# Antibody Fv variants against a Leyella stercorea antitoxin

The target is the toxin-antitoxin system antitoxin component ribbon-helix-helix domain protein from Leyella stercorea.

Target sequence, possibly one domain of the protein: MKSLEINELRAKIKSLAERNRLATTDEERAAVAAEMNTLYKENEQAFTEALEALIKTTADAVQELHGRNRIK

Starting Fv, numbered sequentially along each chain: VH: QVQLQESGPGLVKPSETLSLTCTVSGFSVREYGLHWVRQAPGKGLEWLGVIFGEEVPFYNTPFTSRLTISVDTSKNQFSLKLSSVTAADTAVYYCARSYNREDFHWGQGTLVTVSS VL: EIVLTQSPDFQSVTPKEKVTITCRASQSVSSYLHWYQQKPDQSPKLLIKHASTLESGIPSRFSGSGSGTDFTLTINSLEAEDAATYYCQQLDRLPFTFGQGTKLEIK

The predicted pose of the binder on its target:
Amino acid sequence: MKSLEINELRAKIKSLAERNRLATTDEERAAVAAEMNTLYKENEQAFTEALEALIKTTADAVQELHGRNRIK
Amino acid sequence: QVQLQESGPGLVKPSETLSLTCTVSGFSVREYGLHWVRQAPGKGLEWLGVIFGEEVPFYNTPFTSRLTISVDTSKNQFSLKLSSVTAADTAVYYCARSYNREDFHWGQGTLVTVSS
Amino acid sequence: EIVLTQSPDFQSVTPKEKVTITCRASQSVSSYLHWYQQKPDQSPKLLIKHASTLESGIPSRFSGSGSGTDFTLTINSLEAEDAATYYCQQLDRLPFTFGQGTKLEIK
């Protein structure tokens, strides 16, 4: 099967991540993890790139705030 | 400065759930990849899984049906649950953090024995 | 899944000699490979990141080289304190896997 385009993959990762954030039971978290593993297996090379871009954007924003506070 | 410390019961009965918590200081759990790694006595290192940004879990294939990693941002902690344990799950468990595929900072490790 | 195979599994060496440990990946990991030292009852200690970058605080007798599938950890002028087990780890793609380990003994 063909891999998803990187932007479509990022959107799917973000959707699963939002479900995990809202999960209140271990069953719900396990279901998200199973779907995430499936998405990874269908998109092995692109998945790591897409995940890092999403996490780096979030981490950079938080790091910038913390860096600004330290400088002050 | 940066510290990760595992805690939880050192003894778990077969078929029950192994539960561990990693308490961290010197960084925020939401900013990093948060990992669990284990090492059975006399054996090598085995990567179990990660959760990124408290939201994106990924578990190693043998553990996808038994493993849950979760984050408690208010306590600056993350946790491991491994269900249906057997003697093969006896190991030293390490929590760790990663950043940008470059840093991989380890906790102290805690031994969990699965025995009747 | 990427399998990392280290060589040798075990080596007994004389102090002040050069030691070479290899790690071969089943698929290219570019340069996303770390080397660790682990002593008994301790957590792994990062020595080399990204194949060749020496971690802060690690003695310069340690060096790393390679890219793609073939990687080498080198210890020049081995010291007694270097007796330990050494692991490679790839971080190119999930799951992040480890080599099986290389145990070094000092004569």

All structures and binding outcomes here are computed predictions, not measurements.

## 1. Heavy-chain F58S

Compared with the starting Fv, heavy-chain F58S produces looser predicted binding. In CDR-H2, the second heavy-chain binding loop, F58 rests against target N37 and Y40. With serine there, the complex cannot be modelled reliably. A small polar side chain probably cannot replace the broad nonpolar face of the ring. The starting Fv remains the current lead.

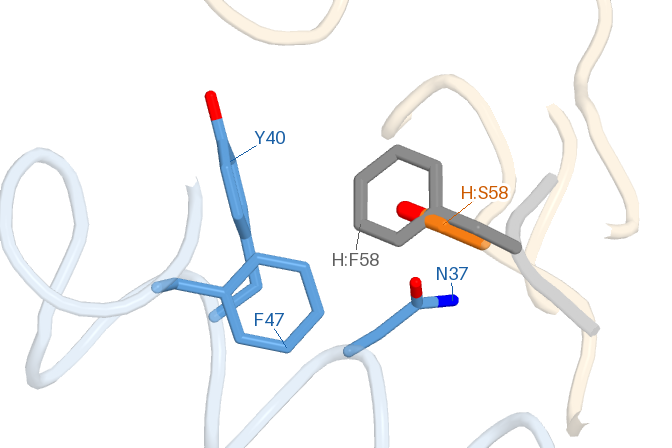
Heavy-chain F58S beside target N37, Y40 and F47, with the old side chain gray, the new one orange and target residues blue. Here and below, any dashes link polar atoms that lie close in one sampled model; the text follows the consensus of the predictions, so the two can differ.

## 2. Heavy-chain P57Y

The heavy-chain P57Y design is predicted to grip the target about as tightly as the current lead. This CDR-H2 proline touches target N20, V32 and A33, and tyrosine adds M36. The binder shifts, bringing heavy-chain Y99 onto target I55, while heavy-chain E55 loses its backbone hydrogen bond to target N20 and its salt bridge to R21. Gains and losses plausibly cancel, and proline stays.

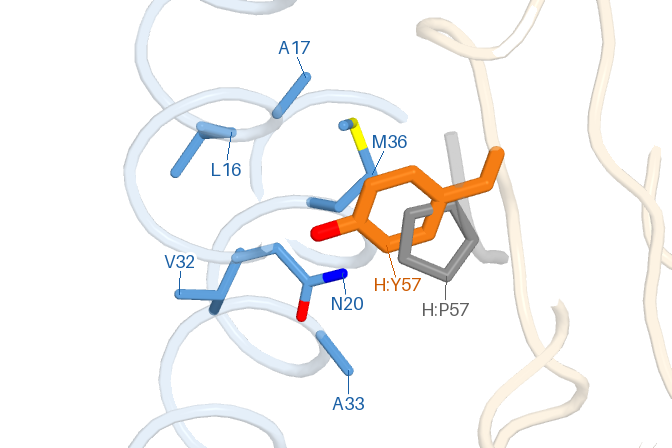
Heavy-chain P57Y with target N20, V32, A33 and M36.

## 3. Light-chain L94P

In a word, the prediction for light-chain L94P is neutral. L94, in CDR-L3, makes a backbone hydrogen bond to target Y40. Proline, which restricts the backbone and has no amide hydrogen, lacks that bond and leans on target L51. As the binder moves, heavy-chain V56 leaves target L51 and heavy-chain R101 leaves target T48. The rearrangement brings no apparent benefit and is not kept.

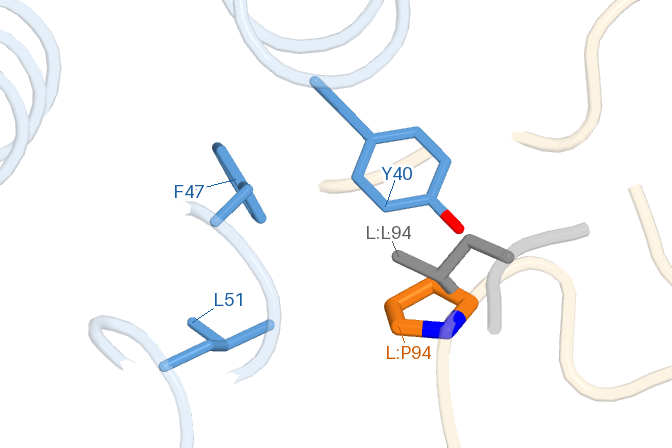
Light-chain L94P with target Y40, F47 and L51.

## 4. Light-chain L94V

With light-chain L94V, the modelled complex seems more tightly bound. Valine preserves the backbone hydrogen bond to target Y40, adds one to T48 and nestles against F47. Its shorter, branched side chain may let the loop sit closer. Elsewhere, heavy-chain T61 and T64 engage target N37, although some heavy-chain packing is lost. This design becomes the current lead.

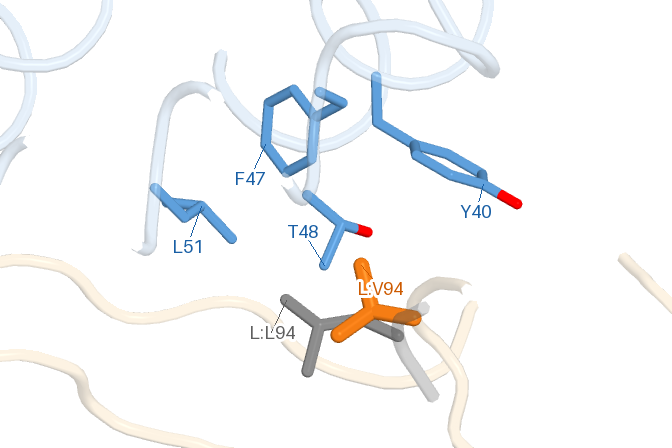
Light-chain L94V with target Y40, F47, T48 and L51.

## 5. Heavy-chain R30S, F58L and N100D, light-chain V94A

Heavy-chain R30S, F58L and N100D with light-chain V94A are, by prediction, probably a neutral change. Heavy-chain L58 still covers target Y40 and F47 and adds M36, suggesting that a nonaromatic hydrophobe can serve here. Light-chain A94 keeps the bond to target Y40 but gives up T48 and F47. Heavy-chain S30 loses a glancing contact with target V62, and heavy-chain D100 puts a negative charge near target E52.

The binder also shifts, and the individual effects cannot be separated. None of these mutations is carried forward.

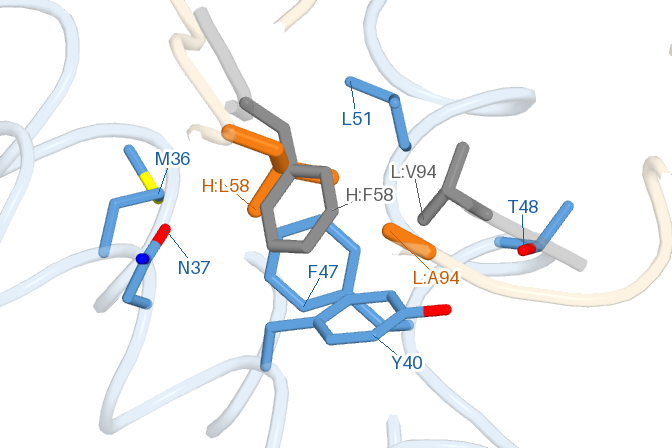
Heavy-chain F58L and light-chain V94A with target M36, Y40, F47 and T48.

## 6. Heavy-chain F58Y

Against the current lead, heavy-chain F58Y produces much looser predicted binding. Phenylalanine lies against target Y40 and F47, whereas the tyrosine design has no dependable placement. The only addition is a hydroxyl, which may be hard to accommodate in this particular arrangement, but there are no reliable new contacts to confirm that. Phenylalanine stays.

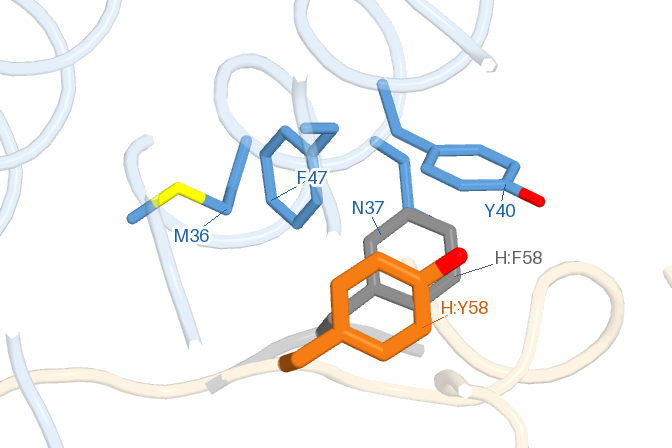
Heavy-chain F58Y with target M36, N37, Y40 and F47.

## 7. Heavy-chain V56F

The heavy-chain V56F design is expected to grip the target far less tightly. In CDR-H2, V56 sits against A17 on a target helix. With phenylalanine, the binding geometry becomes uncertain. A reasonable inference is that a rigid ring is too bulky this close to the helix. The current lead is unchanged.

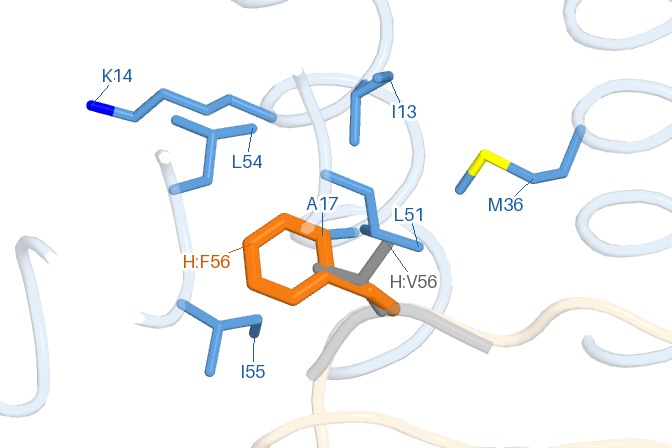
Heavy-chain V56F with target I13, A17, M36 and L51.

## 8. Heavy-chain E31L

Summed up in a word, the prediction for heavy-chain E31L is worse. This CDR-H1 glutamate only grazes target V62, while leucine settles onto both A59 and V62. Meanwhile, light-chain E1 loses its backbone hydrogen bond to target Y40. These contacts do not clearly explain the decline, but they show that added hydrophobic contact need not help. Glutamate stays.

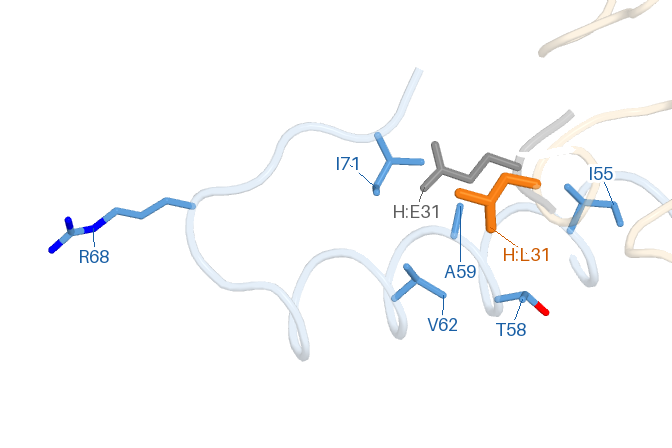
Heavy-chain E31L with target T58, A59 and V62.

## 9. Heavy-chain F52V

With heavy-chain F52V, the modelled complex seems much more tightly bound. Valine at this CDR-H2 position touches target L51 and I55, just as phenylalanine does. The gains appear in CDR-H1, where heavy-chain R30 and E31 now press against target V62, and E31 also hydrogen-bonds to target Q63.

Removing the ring may let the neighbouring loop approach the helix while keeping the hydrophobic patch covered. Despite losing the bond from light-chain E1 to target Y40, this design becomes the current lead.

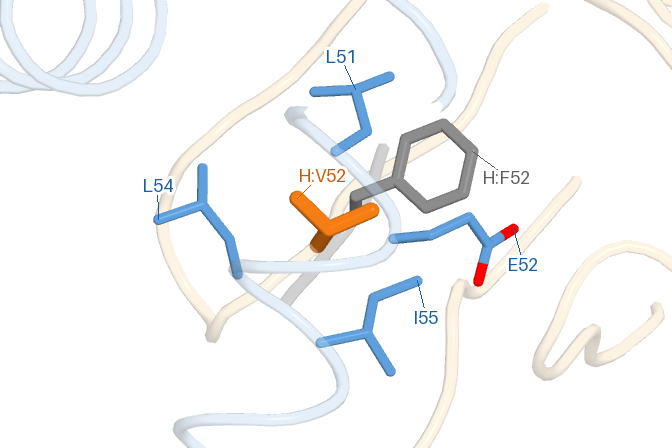
Heavy-chain F52V with target L51, L54 and I55.

## 10. Heavy-chain G33K

Heavy-chain G33K probably makes a worse binder, according to the prediction. This CDR-H1 glycine just brushes target I55. Lysine lies along I55 and forms a salt bridge with target E52, and the light chain gains contacts with target E44 and Q45. However, heavy-chain E55 loses its salt bridge to target R21, along with a repulsive approach to E18. Fitting a long side chain where there was none may disturb the wider interface. Glycine stays.

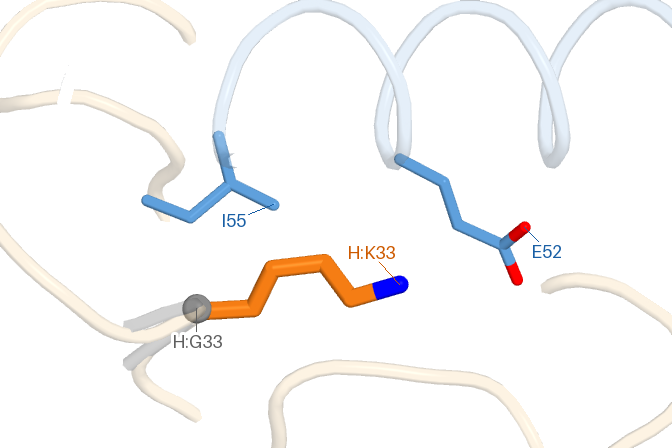
Heavy-chain G33K with target E52 and I55.

## 11. Heavy-chain E55D, F58Y and Y99I, light-chain F96W

Combining heavy-chain E55D, F58Y and Y99I with light-chain F96W gives looser predicted binding than the current lead. On the heavy chain, D55 keeps the salt bridge to target R21, I99 in CDR-H3 stays on target I55, and Y58 retains target N37, Y40 and F47. Light-chain W96 holds target T48 and adds E52, but heavy-chain V52 loses target L51.

Tyrosine can therefore be modelled at position 58 in this setting. Design 6 makes it a suspect, though the decline cannot be assigned to one mutation. All four are dropped.

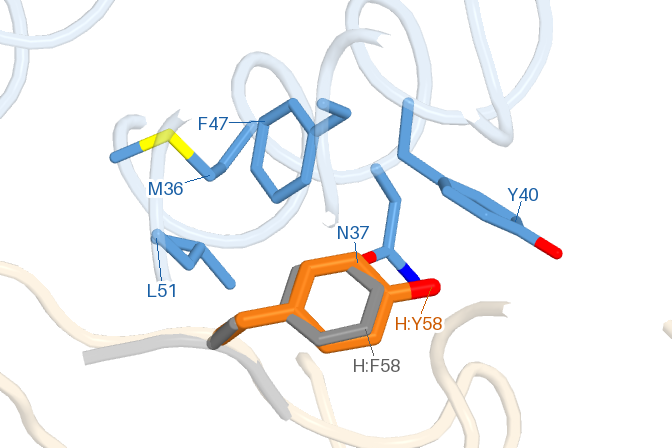
Heavy-chain F58Y with target N37, Y40, F47 and L51.

## 12. Heavy-chain E55N, P57I and Y99R, light-chain D92N

The design with heavy-chain E55N, P57I and Y99R and light-chain D92N is predicted to grip the target more tightly. Heavy-chain E55 pairs with target R21 but also sits near the negatively charged target E18. Neutral asparagine gives up both attraction and repulsion, resting on target A17 and R21 with a backbone hydrogen bond to N20.

Heavy-chain I57 exchanges proline's faint contacts with target N20 and M36 for packing against A33. Heavy-chain R99 stays on target I55, and light-chain N92 still only skims target T48. A better fit for CDR-H2 is a plausible explanation, though no mutation is isolated. All four pass into the current lead.

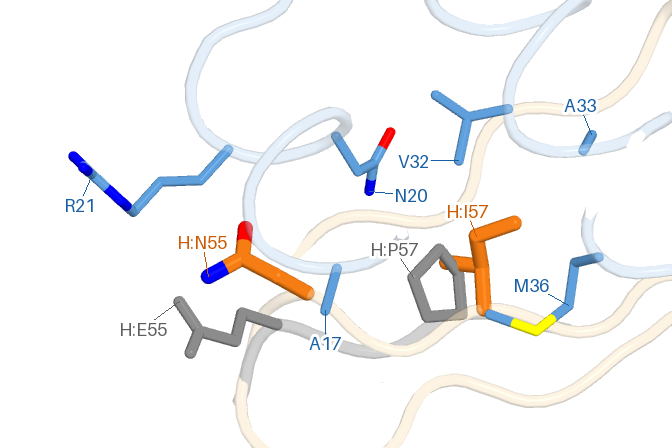
Heavy-chain E55N and P57I with target A17, N20, R21 and A33.

## 13. Heavy-chain S28I

The one-word prediction for heavy-chain S28I is neutral. This CDR-H1 serine has no lasting contact with the target. Isoleucine reaches target V62 and H66, and heavy-chain R30 picks up target T58. These contacts may be too peripheral to matter much, and serine stays.

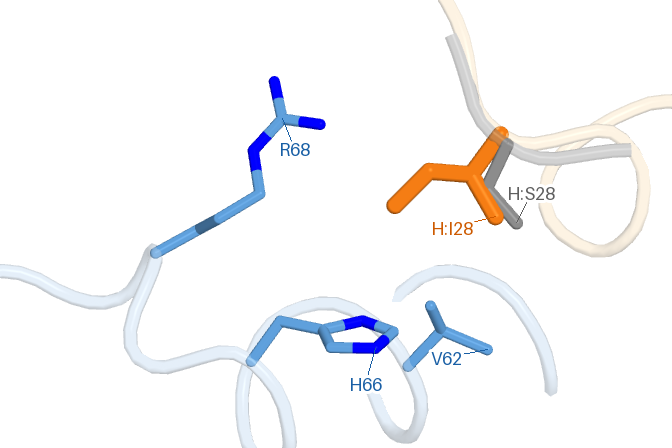
Heavy-chain S28I with target V62, H66 and R68.

## 14. Heavy-chain R101K

With heavy-chain R101K, the modelled complex seems about as tightly bound. Lysine preserves the CDR-H3 salt bridge to target E49 but loses the backbone hydrogen bond to E52. On the light chain, P95 gains contact with target Y40, V94 loses its bond to it, and F96 leaves target T48. The shared positive charge may be what counts at position 101. The current lead keeps arginine.

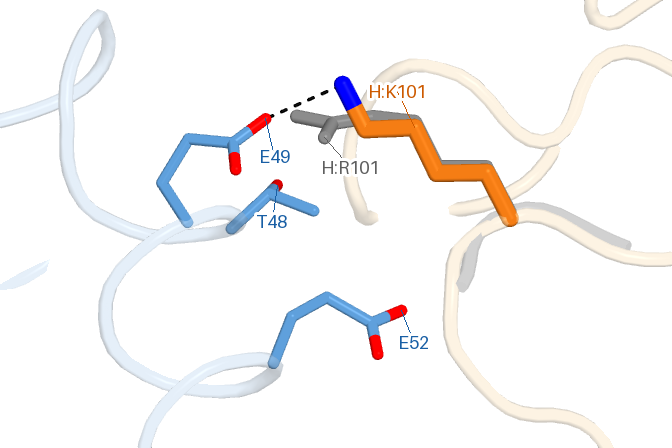
Heavy-chain R101K with target T48, E49 and E52.

## 15. Heavy-chain V56E

As modelled, heavy-chain V56E is probably a neutral change. Glutamate keeps valine's contacts with target I13 and A17 and adds a salt bridge to K14. Its flexible side chain may fit where a phenylalanine ring struggles, while the cost of stripping water from the charges may offset their attraction. Valine stays.

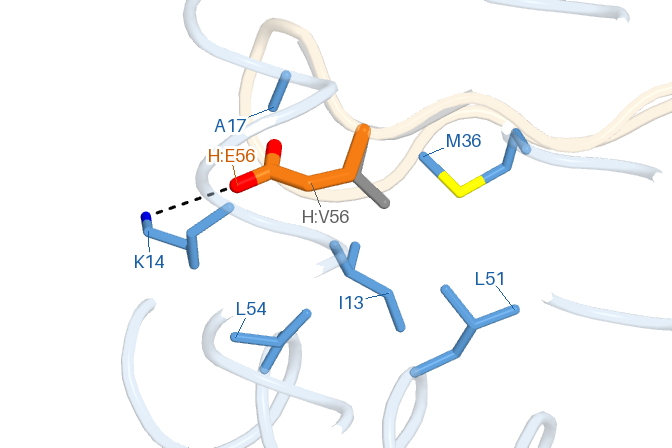
Heavy-chain V56E with target I13, K14 and A17.

## 16. Heavy-chain V56A, I57P and E102S, light-chain N92D

Heavy-chain V56A, I57P and E102S with light-chain N92D produce predicted binding roughly equivalent to the current lead's. Heavy-chain A56 makes only light contact with target I13 and A17, and heavy-chain P57 trades target A33 for N20 and V32. Heavy-chain position 102 and light-chain position 92 have little or no contact either way. Heavy-chain V52 and F58 gain target L51 and M36 respectively, perhaps compensating for the smaller alanine. The mutations are not kept.

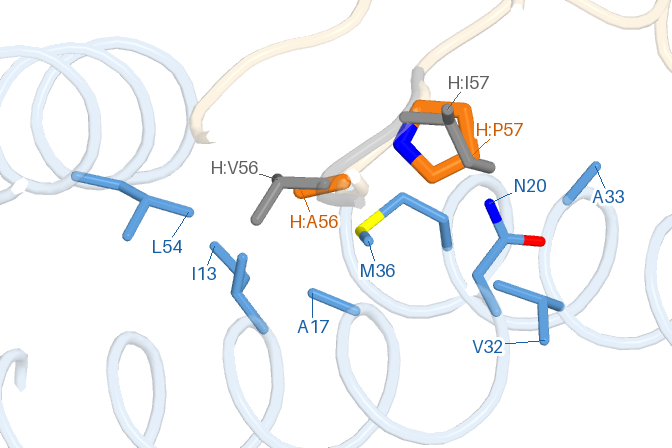
Heavy-chain V56A and I57P with target I13, A17, N20, V32 and A33.

## 17. Heavy-chain S28R, Y32R and R101Y, light-chain N92M

The design with heavy-chain S28R, Y32R and R101Y and light-chain N92M is expected to grip the target far less tightly. Heavy-chain Y101 loses the salt bridge to target E49 and the backbone bond to E52, and merely grazes E64. The binder shifts, moving heavy-chain position 32 from near target I55 to near D60, and heavy-chain R30, V52 and N55 all lose contacts. Neither heavy-chain R28 nor light-chain M92 engages the target steadily.

Losing the charge at 101 may contribute, but that mutation is not tested alone. The current lead stands.

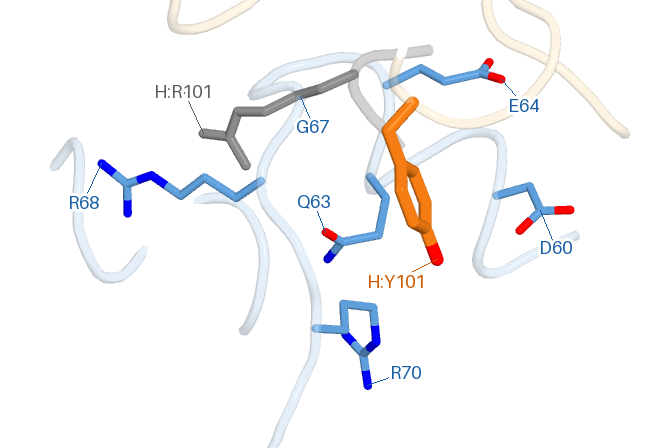
Heavy-chain R101Y, with the old binder laid onto the new pose, near target D60, Q63 and E64.

## The final design

Design 12 is the best overall, with far better predicted binding than the starting Fv and a confidently modelled interface. It carries heavy-chain F52V, E55N, P57I and Y99R and light-chain D92N and L94V.

Final sequence: VH: QVQLQESGPGLVKPSETLSLTCTVSGFSVREYGLHWVRQAPGKGLEWLGVIVGENVIFYNTPFTSRLTISVDTSKNQFSLKLSSVTAADTAVYYCARSRNREDFHWGQGTLVTVSS VL: EIVLTQSPDFQSVTPKEKVTITCRASQSVSSYLHWYQQKPDQSPKLLIKHASTLESGIPSRFSGSGSGTDFTLTINSLEAEDAATYYCQQLNRVPFTFGQGTKLEIK

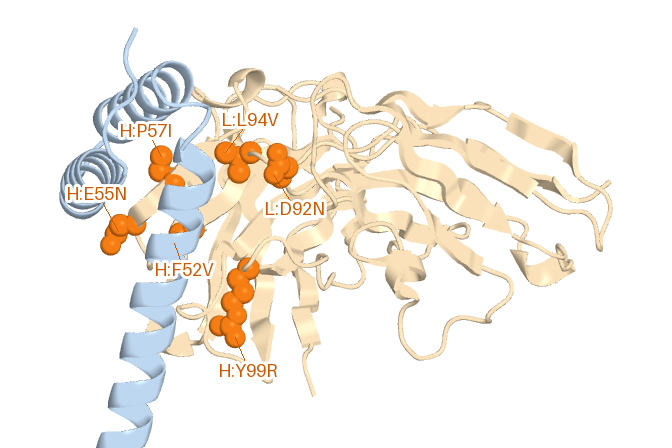
The whole final complex, with the target pale blue, the binder pale orange and side chains that differ from the start as orange spheres.

## What this target wants from a binder

The predictions favor an interface built around CDR-H2 and CDR-L3, with compact hydrophobic side chains facing the target helix that bears F47, L51, L54 and I55. Valine at heavy-chain 52 and at light-chain 94 has the clearest support, since each improves predicted binding as a single mutation. Heavy-chain 58 favors phenylalanine against target Y40 and F47, with leucine tolerated in one combination.

Along target I13 to R21, the predictions accept a small or flexible residue at heavy-chain 56. Neutral asparagine at heavy-chain 55 and isoleucine at 57 are favored as part of a group. At heavy-chain 101, either arginine or lysine supplies a positive partner for target E49.

The predictions disfavor serine or tyrosine at heavy-chain 58, phenylalanine at 52 or 56, lysine at 33 and leucine at 31. An extra salt bridge or peripheral hydrophobic contact brings no predicted gain by itself in these designs, so the models appear to reward side chains that let several loops sit well together.